Researcher: Which surface of the target, a DUF4442 domain-containing protein from Amycolatopsis, does this minibinder cover?

Target: MTEESQHPGRDGVAHGPVIDYDQLRSLVEQAVPFNRFTGVELVELADGRAKARLGLVDDLRNHVGTMHAAALFQVAEFAAASAFVGAFAVHMNKVTFVARKAEIDYSGPARGDVEAIGKLTGETAEVLREVSERGHTRTGAVGEARDPDGVVVATVRVTFDVRPLDEPLAVDLPVREGAR

Starting binder: GTSATTRIAPNVLEFTFVSDDFIIDIRAVGEGRVDLEYLFERAVRTLHQLFPDAAPEVIEEFRRALERGVEEFNRDRSGEPIDNKLIIVQIRKR

The two are predicted to dock like this:
Amino acid sequence: MTEESQHPGRDGVAHGPVIDYDQLRSLVEQAVPFNRFTGVELVELADGRAKARLGLVDDLRNHVGTMHAAALFQVAEFAAASAFVGAFAVHMNKVTFVARKAEIDYSGPARGDVEAIGKLTGETAEVLREVSERGHTRTGAVGEARDPDGVVVATVRVTFDVRPLDEPLAVDLPVREGAR
Amino acid sequence: GTSATTRIAPNVLEFTFVSDDFIIDIRAVGEGRVDLEYLFERAVRTLHQLFPDAAPEVIEEFRRALERGVEEFNRDRSGEPIDNKLIIVQIRKR
Repeated sequence: MTEESQHPGRDGVAHGPVIDYDQLRSLVEQAVPFNRFTGVELVELADGRAKARLGLVDDLRNHVGTMHAAALFQVAEFAAASAFVGAFAVHMNKVTFVARKAEIDYSGPARGDVEAIGKLTGETAEVLREVSERGHTRTGAVGEARDPDGVVVATVRVTFDVRPLDEPLAVDLPVREGAR
Repeated sequence: GTSATTRIAPNVLEFTFVSDDFIIDIRAVGEGRVDLEYLFERAVRTLHQLFPDAAPEVIEEFRRALERGVEEFNRDRSGEPIDNKLIIVQIRKR
């Protein structure tokens, strides 16, 4: 009758499954047919942060040869949405989320491959508390796209609606575990 | 009744099984082969979190459908290593 995990003096967090973010990154990168079509990459995924990359290939050029505004939106939005996924992956059985609104500012031409950094603007714990207490909430993420010289060429702010699941969901996600 | 859908893209297997009571969604990503037994065991373990009394005959139908989907995905991957760590399973109520 040893229940070391129930001992009152224990750290109440560190003993559950740990997300394998490198594997989650690969799954998120490949999840959407449109993303596979454009070739956007998810270079980094972590709790509340992501980095995406999109190559300036011919099919993504505008009429003057720089990256099309729609492609800039995609890579910036994908970085923002992925940062959100990174924060909420462990909560997929508690809440659902959907992008409600995105606003983008185009601040310069992209003459090469683009990298975008995504970050949450809200606190995950606060979002979960508000959903529990109010039945819904809104939160945001920002995606900042840069050209190869590091110049910001687009910035997107995405607003997500977050709600409780309508129906129970069981999810098995990538976690760190030993080899078989 | 039951039904299943298999969708294959380069290095992606998307599999959905629908029964009267539940839906099993599976996504496997990677260049390697998918191990049918590993995937089935993970899916059933996850299924039992919501449906511990799922009918054995429905689980058997799921296994047969999953086997066909996995065989289709693995067809061109003979000799590749198994990649069991790039899988997500979701179970939802119908």

Modeller: It covers a helical patch around target Q23, L27 and Q30, and an extended stretch from P168 to L173, which pairs with the binder's fourth strand. All structures and outcomes here are computed, not measured.

Researcher: Does L39V undermine what the starting binder already does well?

Modeller: Yes, it is predicted to. Binder L39, in the first helix, has no lasting target contact, yet the variant has no reliable placement. The contacts don't explain this.

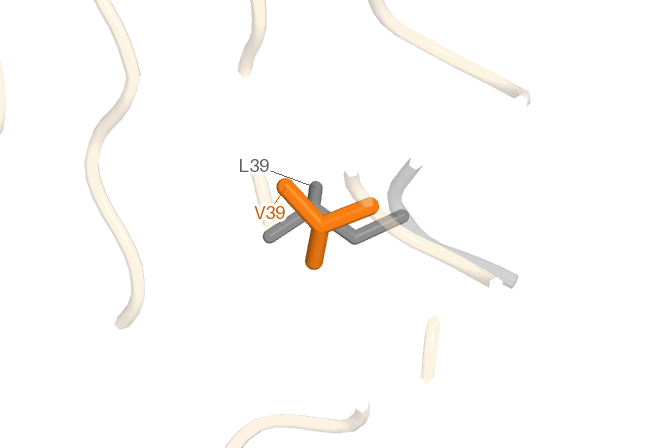
L39V is shown with the old side chain gray and the new orange, with no target residue (blue in close-ups) near enough to draw. Dashes in these pictures mark polar contacts in a single prediction; the text counts only contacts that most of the models share.

Researcher: Would V29E with R92V be a step backward?

Modeller: Yes, predicted binding worsens greatly. Binder V29, on the third strand, rests against target L27 and Q30, and loop residue R92 against target L169. The variant finds no convincing position. Charge beside a leucine may be costly, but neither change is isolated.

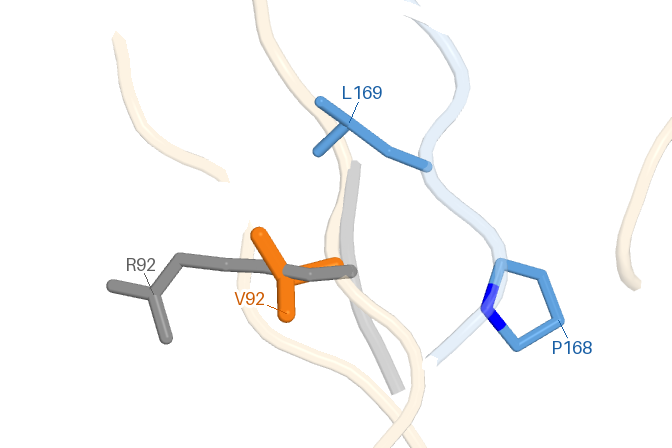
R92V is overlaid on the earlier pose beside target P168 and L169.

Researcher: Tell me whether I91F affects binding.

Modeller: It seems to: modelled binding weakens sharply. Binder I91, on the fourth strand, lies against target A170 and shares a backbone hydrogen bond with it. With phenylalanine, docking becomes uncertain, perhaps because the ring fits this strand pairing poorly.

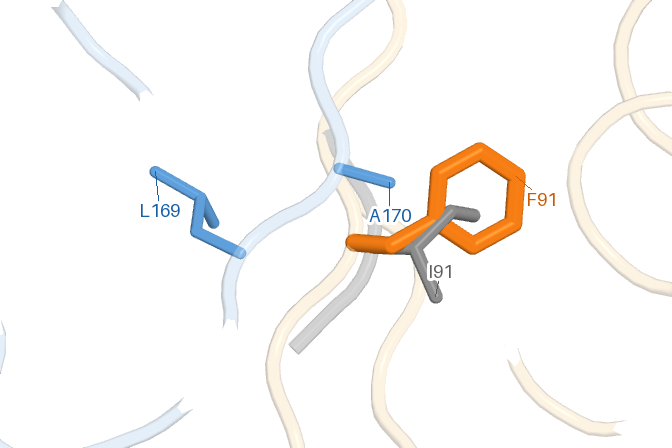
I91F is overlaid on the earlier pose beside target L169 and A170.

Researcher: Is complex formation favoured or disfavoured by R42S with K93R?

Modeller: Strongly disfavoured in the prediction. Binder R42, in the first helix, forms a salt bridge with target D172, while loop residue K93 only grazes target E167 and P168. No clear arrangement emerges afterward. Serine cannot keep the bridge, a plausible cause, though K93R may contribute.

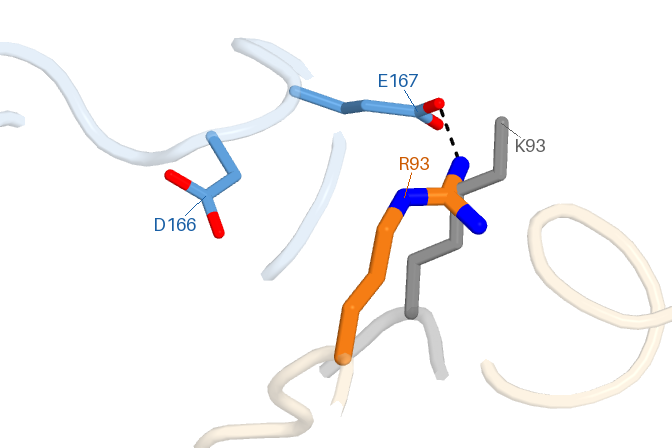
K93R is shown with target D166 and E167.

Researcher: Does L86H undermine the running best?

Modeller: Yes, predicted binding suffers badly. Binder L86, on the fourth strand, sits against target Q23 and S26, and the variant cannot be placed reliably. Histidine may be too polar or the wrong shape there.

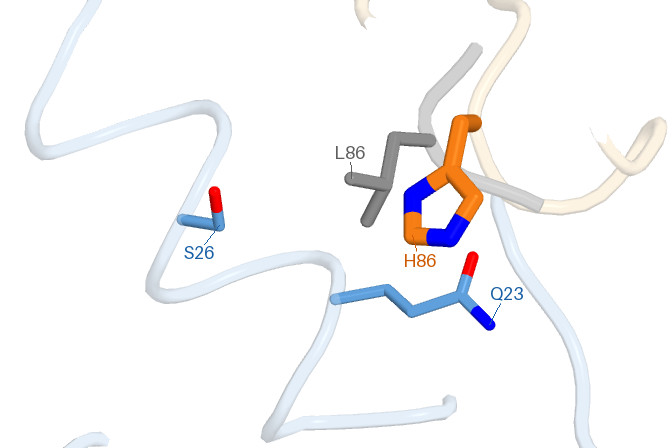
L86H is shown with target Q23 and S26.

Researcher: Would V12Q with L86F set the binder back?

Modeller: Yes, computed binding worsens greatly. Binder V12, on the second strand, merely brushes target Q30 and R36, whereas L86 leans on the target helix. No dependable complex results. Together with L86H, this suggests rings suit position 86 poorly, although V12Q could share the blame.

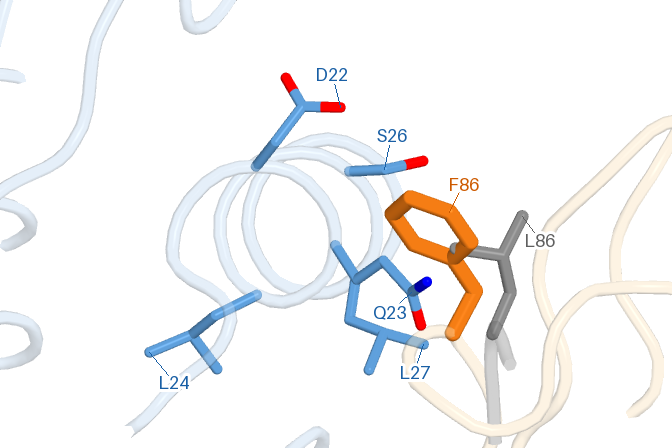
L86F is overlaid on the earlier pose near target Q23, S26 and L27.

Researcher: Tell me whether T46V makes a difference.

Modeller: It seems to: predicted binding is much weaker. Binder T46, in the first helix, meets target A170, V171 and D172, and the variant has no settled position. Valine is about the same size, so threonine's hydroxyl may matter, though no hydrogen bond to the target is evident.

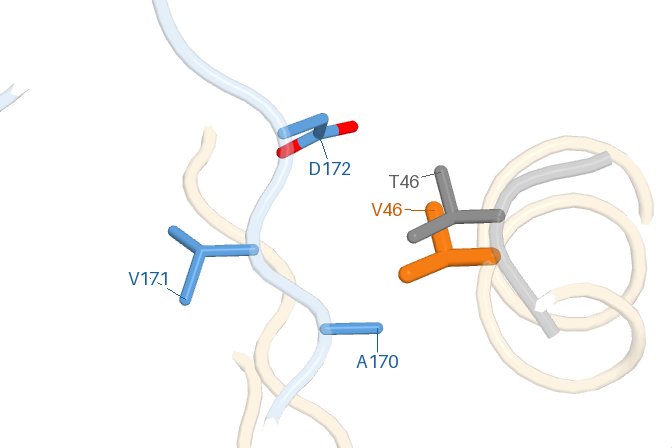
T46V is shown with target A170, V171 and D172.

Researcher: Does K85Y favour or disfavour the complex?

Modeller: It is predicted to favour it, and this variant becomes the running best. Binder K85, on the fourth strand, hardly reaches target Q23, and tyrosine makes no persistent contact. Its neighbour L86 gains packing against target L27, so the benefit may be indirect, perhaps reflecting tyrosine's preference for strands.

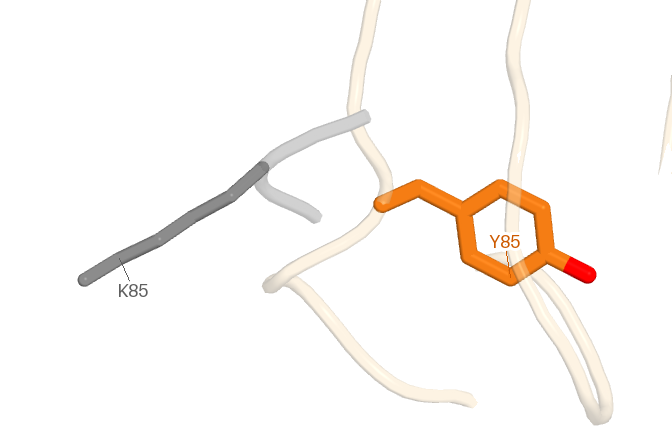
K85Y is shown with the old binder overlaid on the new pose and no target residue near enough to draw.

Researcher: Does I88E undermine what that design does well?

Modeller: Yes, severely, according to the prediction. Binder I88, on the fourth strand, nestles against target V171 and L173. Glutamate leaves no credible docking, probably because burying a charge among those nonpolar side chains is costly.

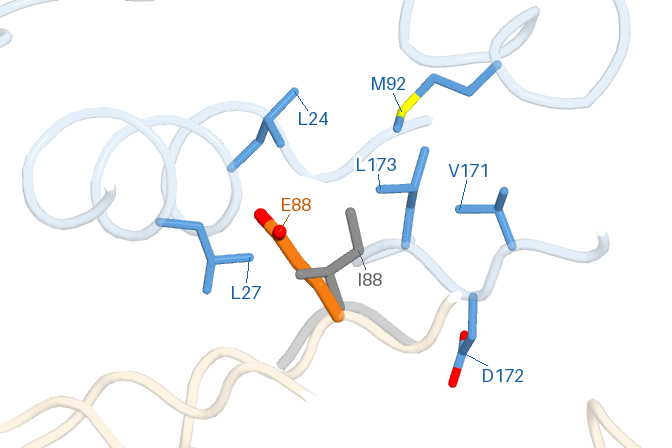
I88E is overlaid on the earlier pose near target L27, M92, V171 and L173.

Researcher: Would A9S with I91P be a step backward?

Modeller: No, a large predicted step forward, and both changes join the running best. On the binder's first strand, A9's packing against target R36 becomes a hydrogen bond from serine. Proline has no backbone NH to donate, and position 91 trades its pairing with target A170 for packing against target E167 and P168.

The binder also shifts, its strand pairing sliding by two residues: binder I87 replaces V89 opposite target D172, and V89 now bonds to target A170. Binder R27 gains packing on target L27, while binder D83 and N84 hydrogen-bond to target Q23. Binder L86 loses target Q23, and binder I88 loses target L173. Neither change can be credited alone.

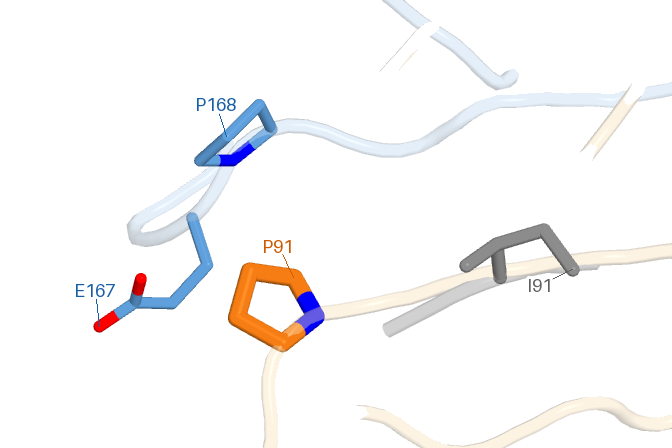
I91P is shown with target E167 and P168, the old binder overlaid on the new pose.

Researcher: Tell me whether R7E with Q90M affects binding.

Modeller: It doesn't appear to in the prediction, so neither is kept. Binder position 7, on the first strand, loses a faint touch with target P33. On the fourth strand, Q90 lies against target L169, whereas methionine only skims it and P168. Both positions seem tolerant.

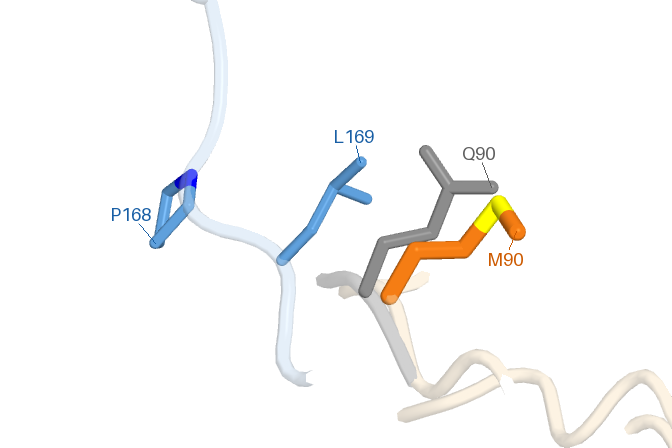
Q90M is shown with target P168 and L169.

Researcher: Is complex formation favoured or disfavoured by V12I with Y85H?

Modeller: Neither; predicted formation is about the same, and the running best stays. Either aliphatic residue at binder position 12 meets target Q30, and either ring at 85 just brushes target L27 and D172 through P174. Binder R27 loses its contacts with target L27 and A31 at no apparent cost.

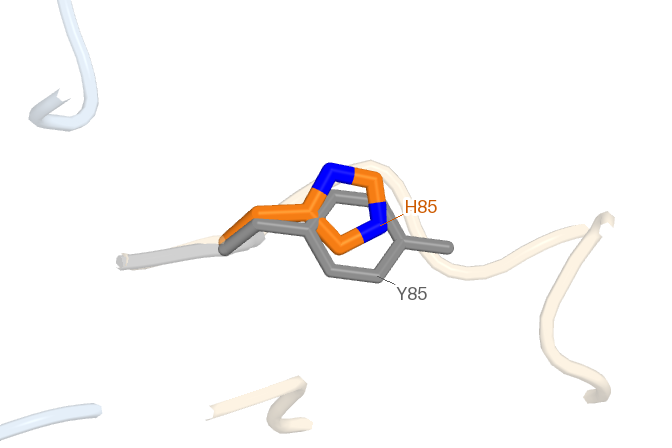
Y85H is shown with no target residue near enough to draw.

Researcher: Does R42I undermine the running best?

Modeller: Yes, expected binding falls steeply. Isoleucine cannot form binder R42's salt bridge with target D172, and the variant lacks a trustworthy placement. This single change supports the inference that the charge pair matters, consistent with the variant containing R42S.

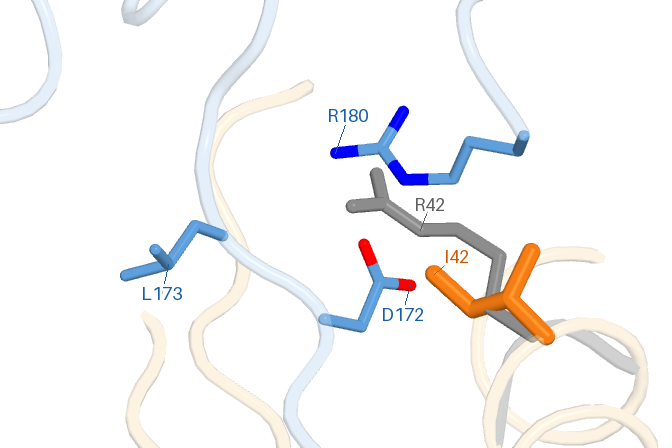
R42I is overlaid on the earlier pose near target D172, L173 and R180.

Researcher: Would R27N with P91K be a step backward?

Modeller: No, the prediction is more like standing still, and neither is kept. Binder R27, on the third strand, contacts target L27 and A31 and hydrogen-bonds to the A31 backbone; the shorter asparagine scarcely reaches L27. Lysine at binder position 91 loosens the packing against target E167 and P168. Proline therefore seems dispensable in this design.

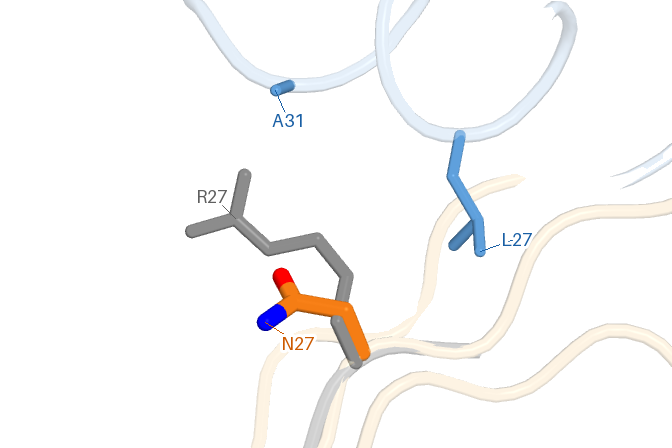
R27N is shown with target L27 and A31.

Researcher: Tell me whether D83S alters binding.

Modeller: Modelled binding hardly moves, so the running best stands. Binder loop residue D83 hydrogen-bonds to target Q23, which serine only grazes, and binder T46 loses contact with target V171. That hydrogen bond may add little, since water competes for such partners.

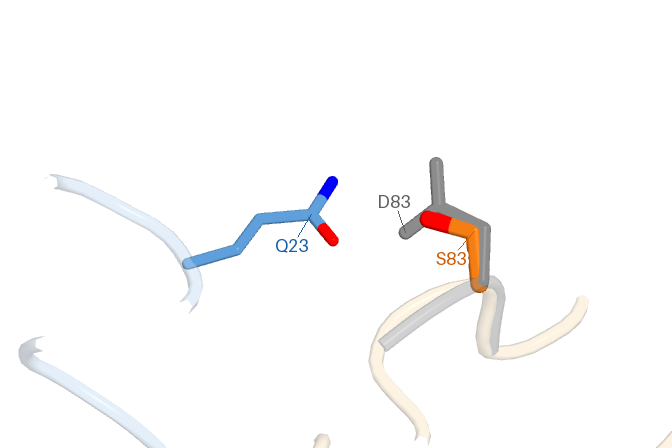
D83S is shown with target Q23.

Researcher: Is the complex favoured or disfavoured by V18E with N84T?

Modeller: Neither, by prediction, and the changes are dropped. Binder position 18, on the second strand, has no stable target contact either way. On the fourth strand, T84 retains N84's packing against target Q23 and L27, but the hydrogen bonds to Q23 from binder positions 83 and 84 disappear, suggesting they are optional.

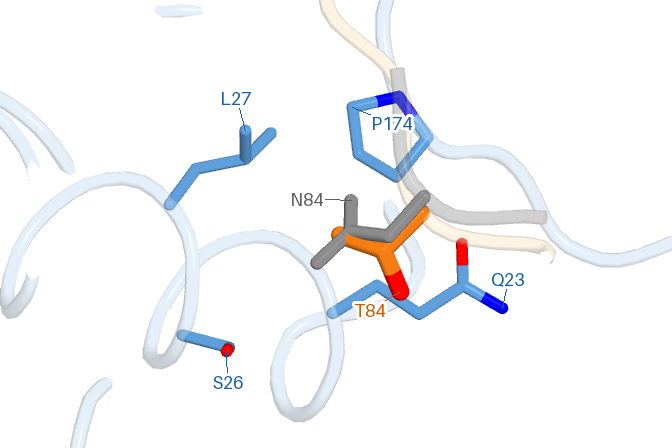
N84T is shown with target Q23, S26, L27 and P174.

Researcher: Which design is best overall?

Modeller: The one carrying A9S, K85Y and I91P, predicted to bind far better than the start, with a confidently modelled interface.

Final binder: GTSATTRISPNVLEFTFVSDDFIIDIRAVGEGRVDLEYLFERAVRTLHQLFPDAAPEVIEEFRRALERGVEEFNRDRSGEPIDNYLIIVQPRKR

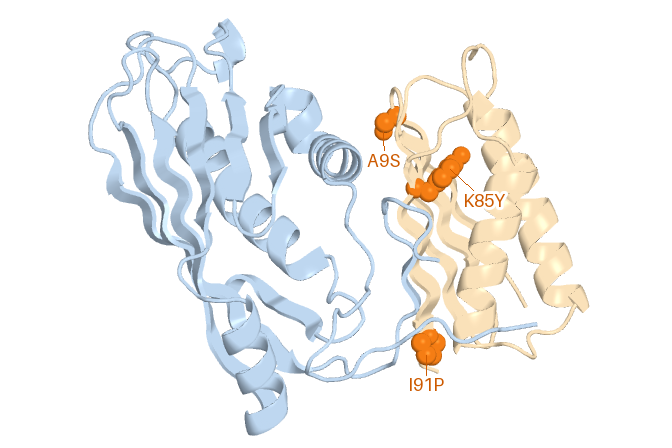
The final complex shows the target pale blue, the binder pale orange and the side chains that differ from the start as orange spheres.

Researcher: What does this target want from a binder?

Modeller: The predictions favour a strand pairing with target A170 and D172, here through binder V89 and I87, flanked by aliphatic side chains at binder positions 29, 50, 86 and 88. They also favour arginine at binder position 42 facing target D172, and threonine at 46. Serine at 9 and proline at 91 help as a pair, and tyrosine at 85 seems to help indirectly, while hydrogen bonds to target Q23 and A31 look negotiable.

They argue against removing the salt bridge or putting an acid at binder position 88, and possibly 29. At least in the starting arrangement, they also disfavour valine at 46 and aromatic rings at 86 or 91.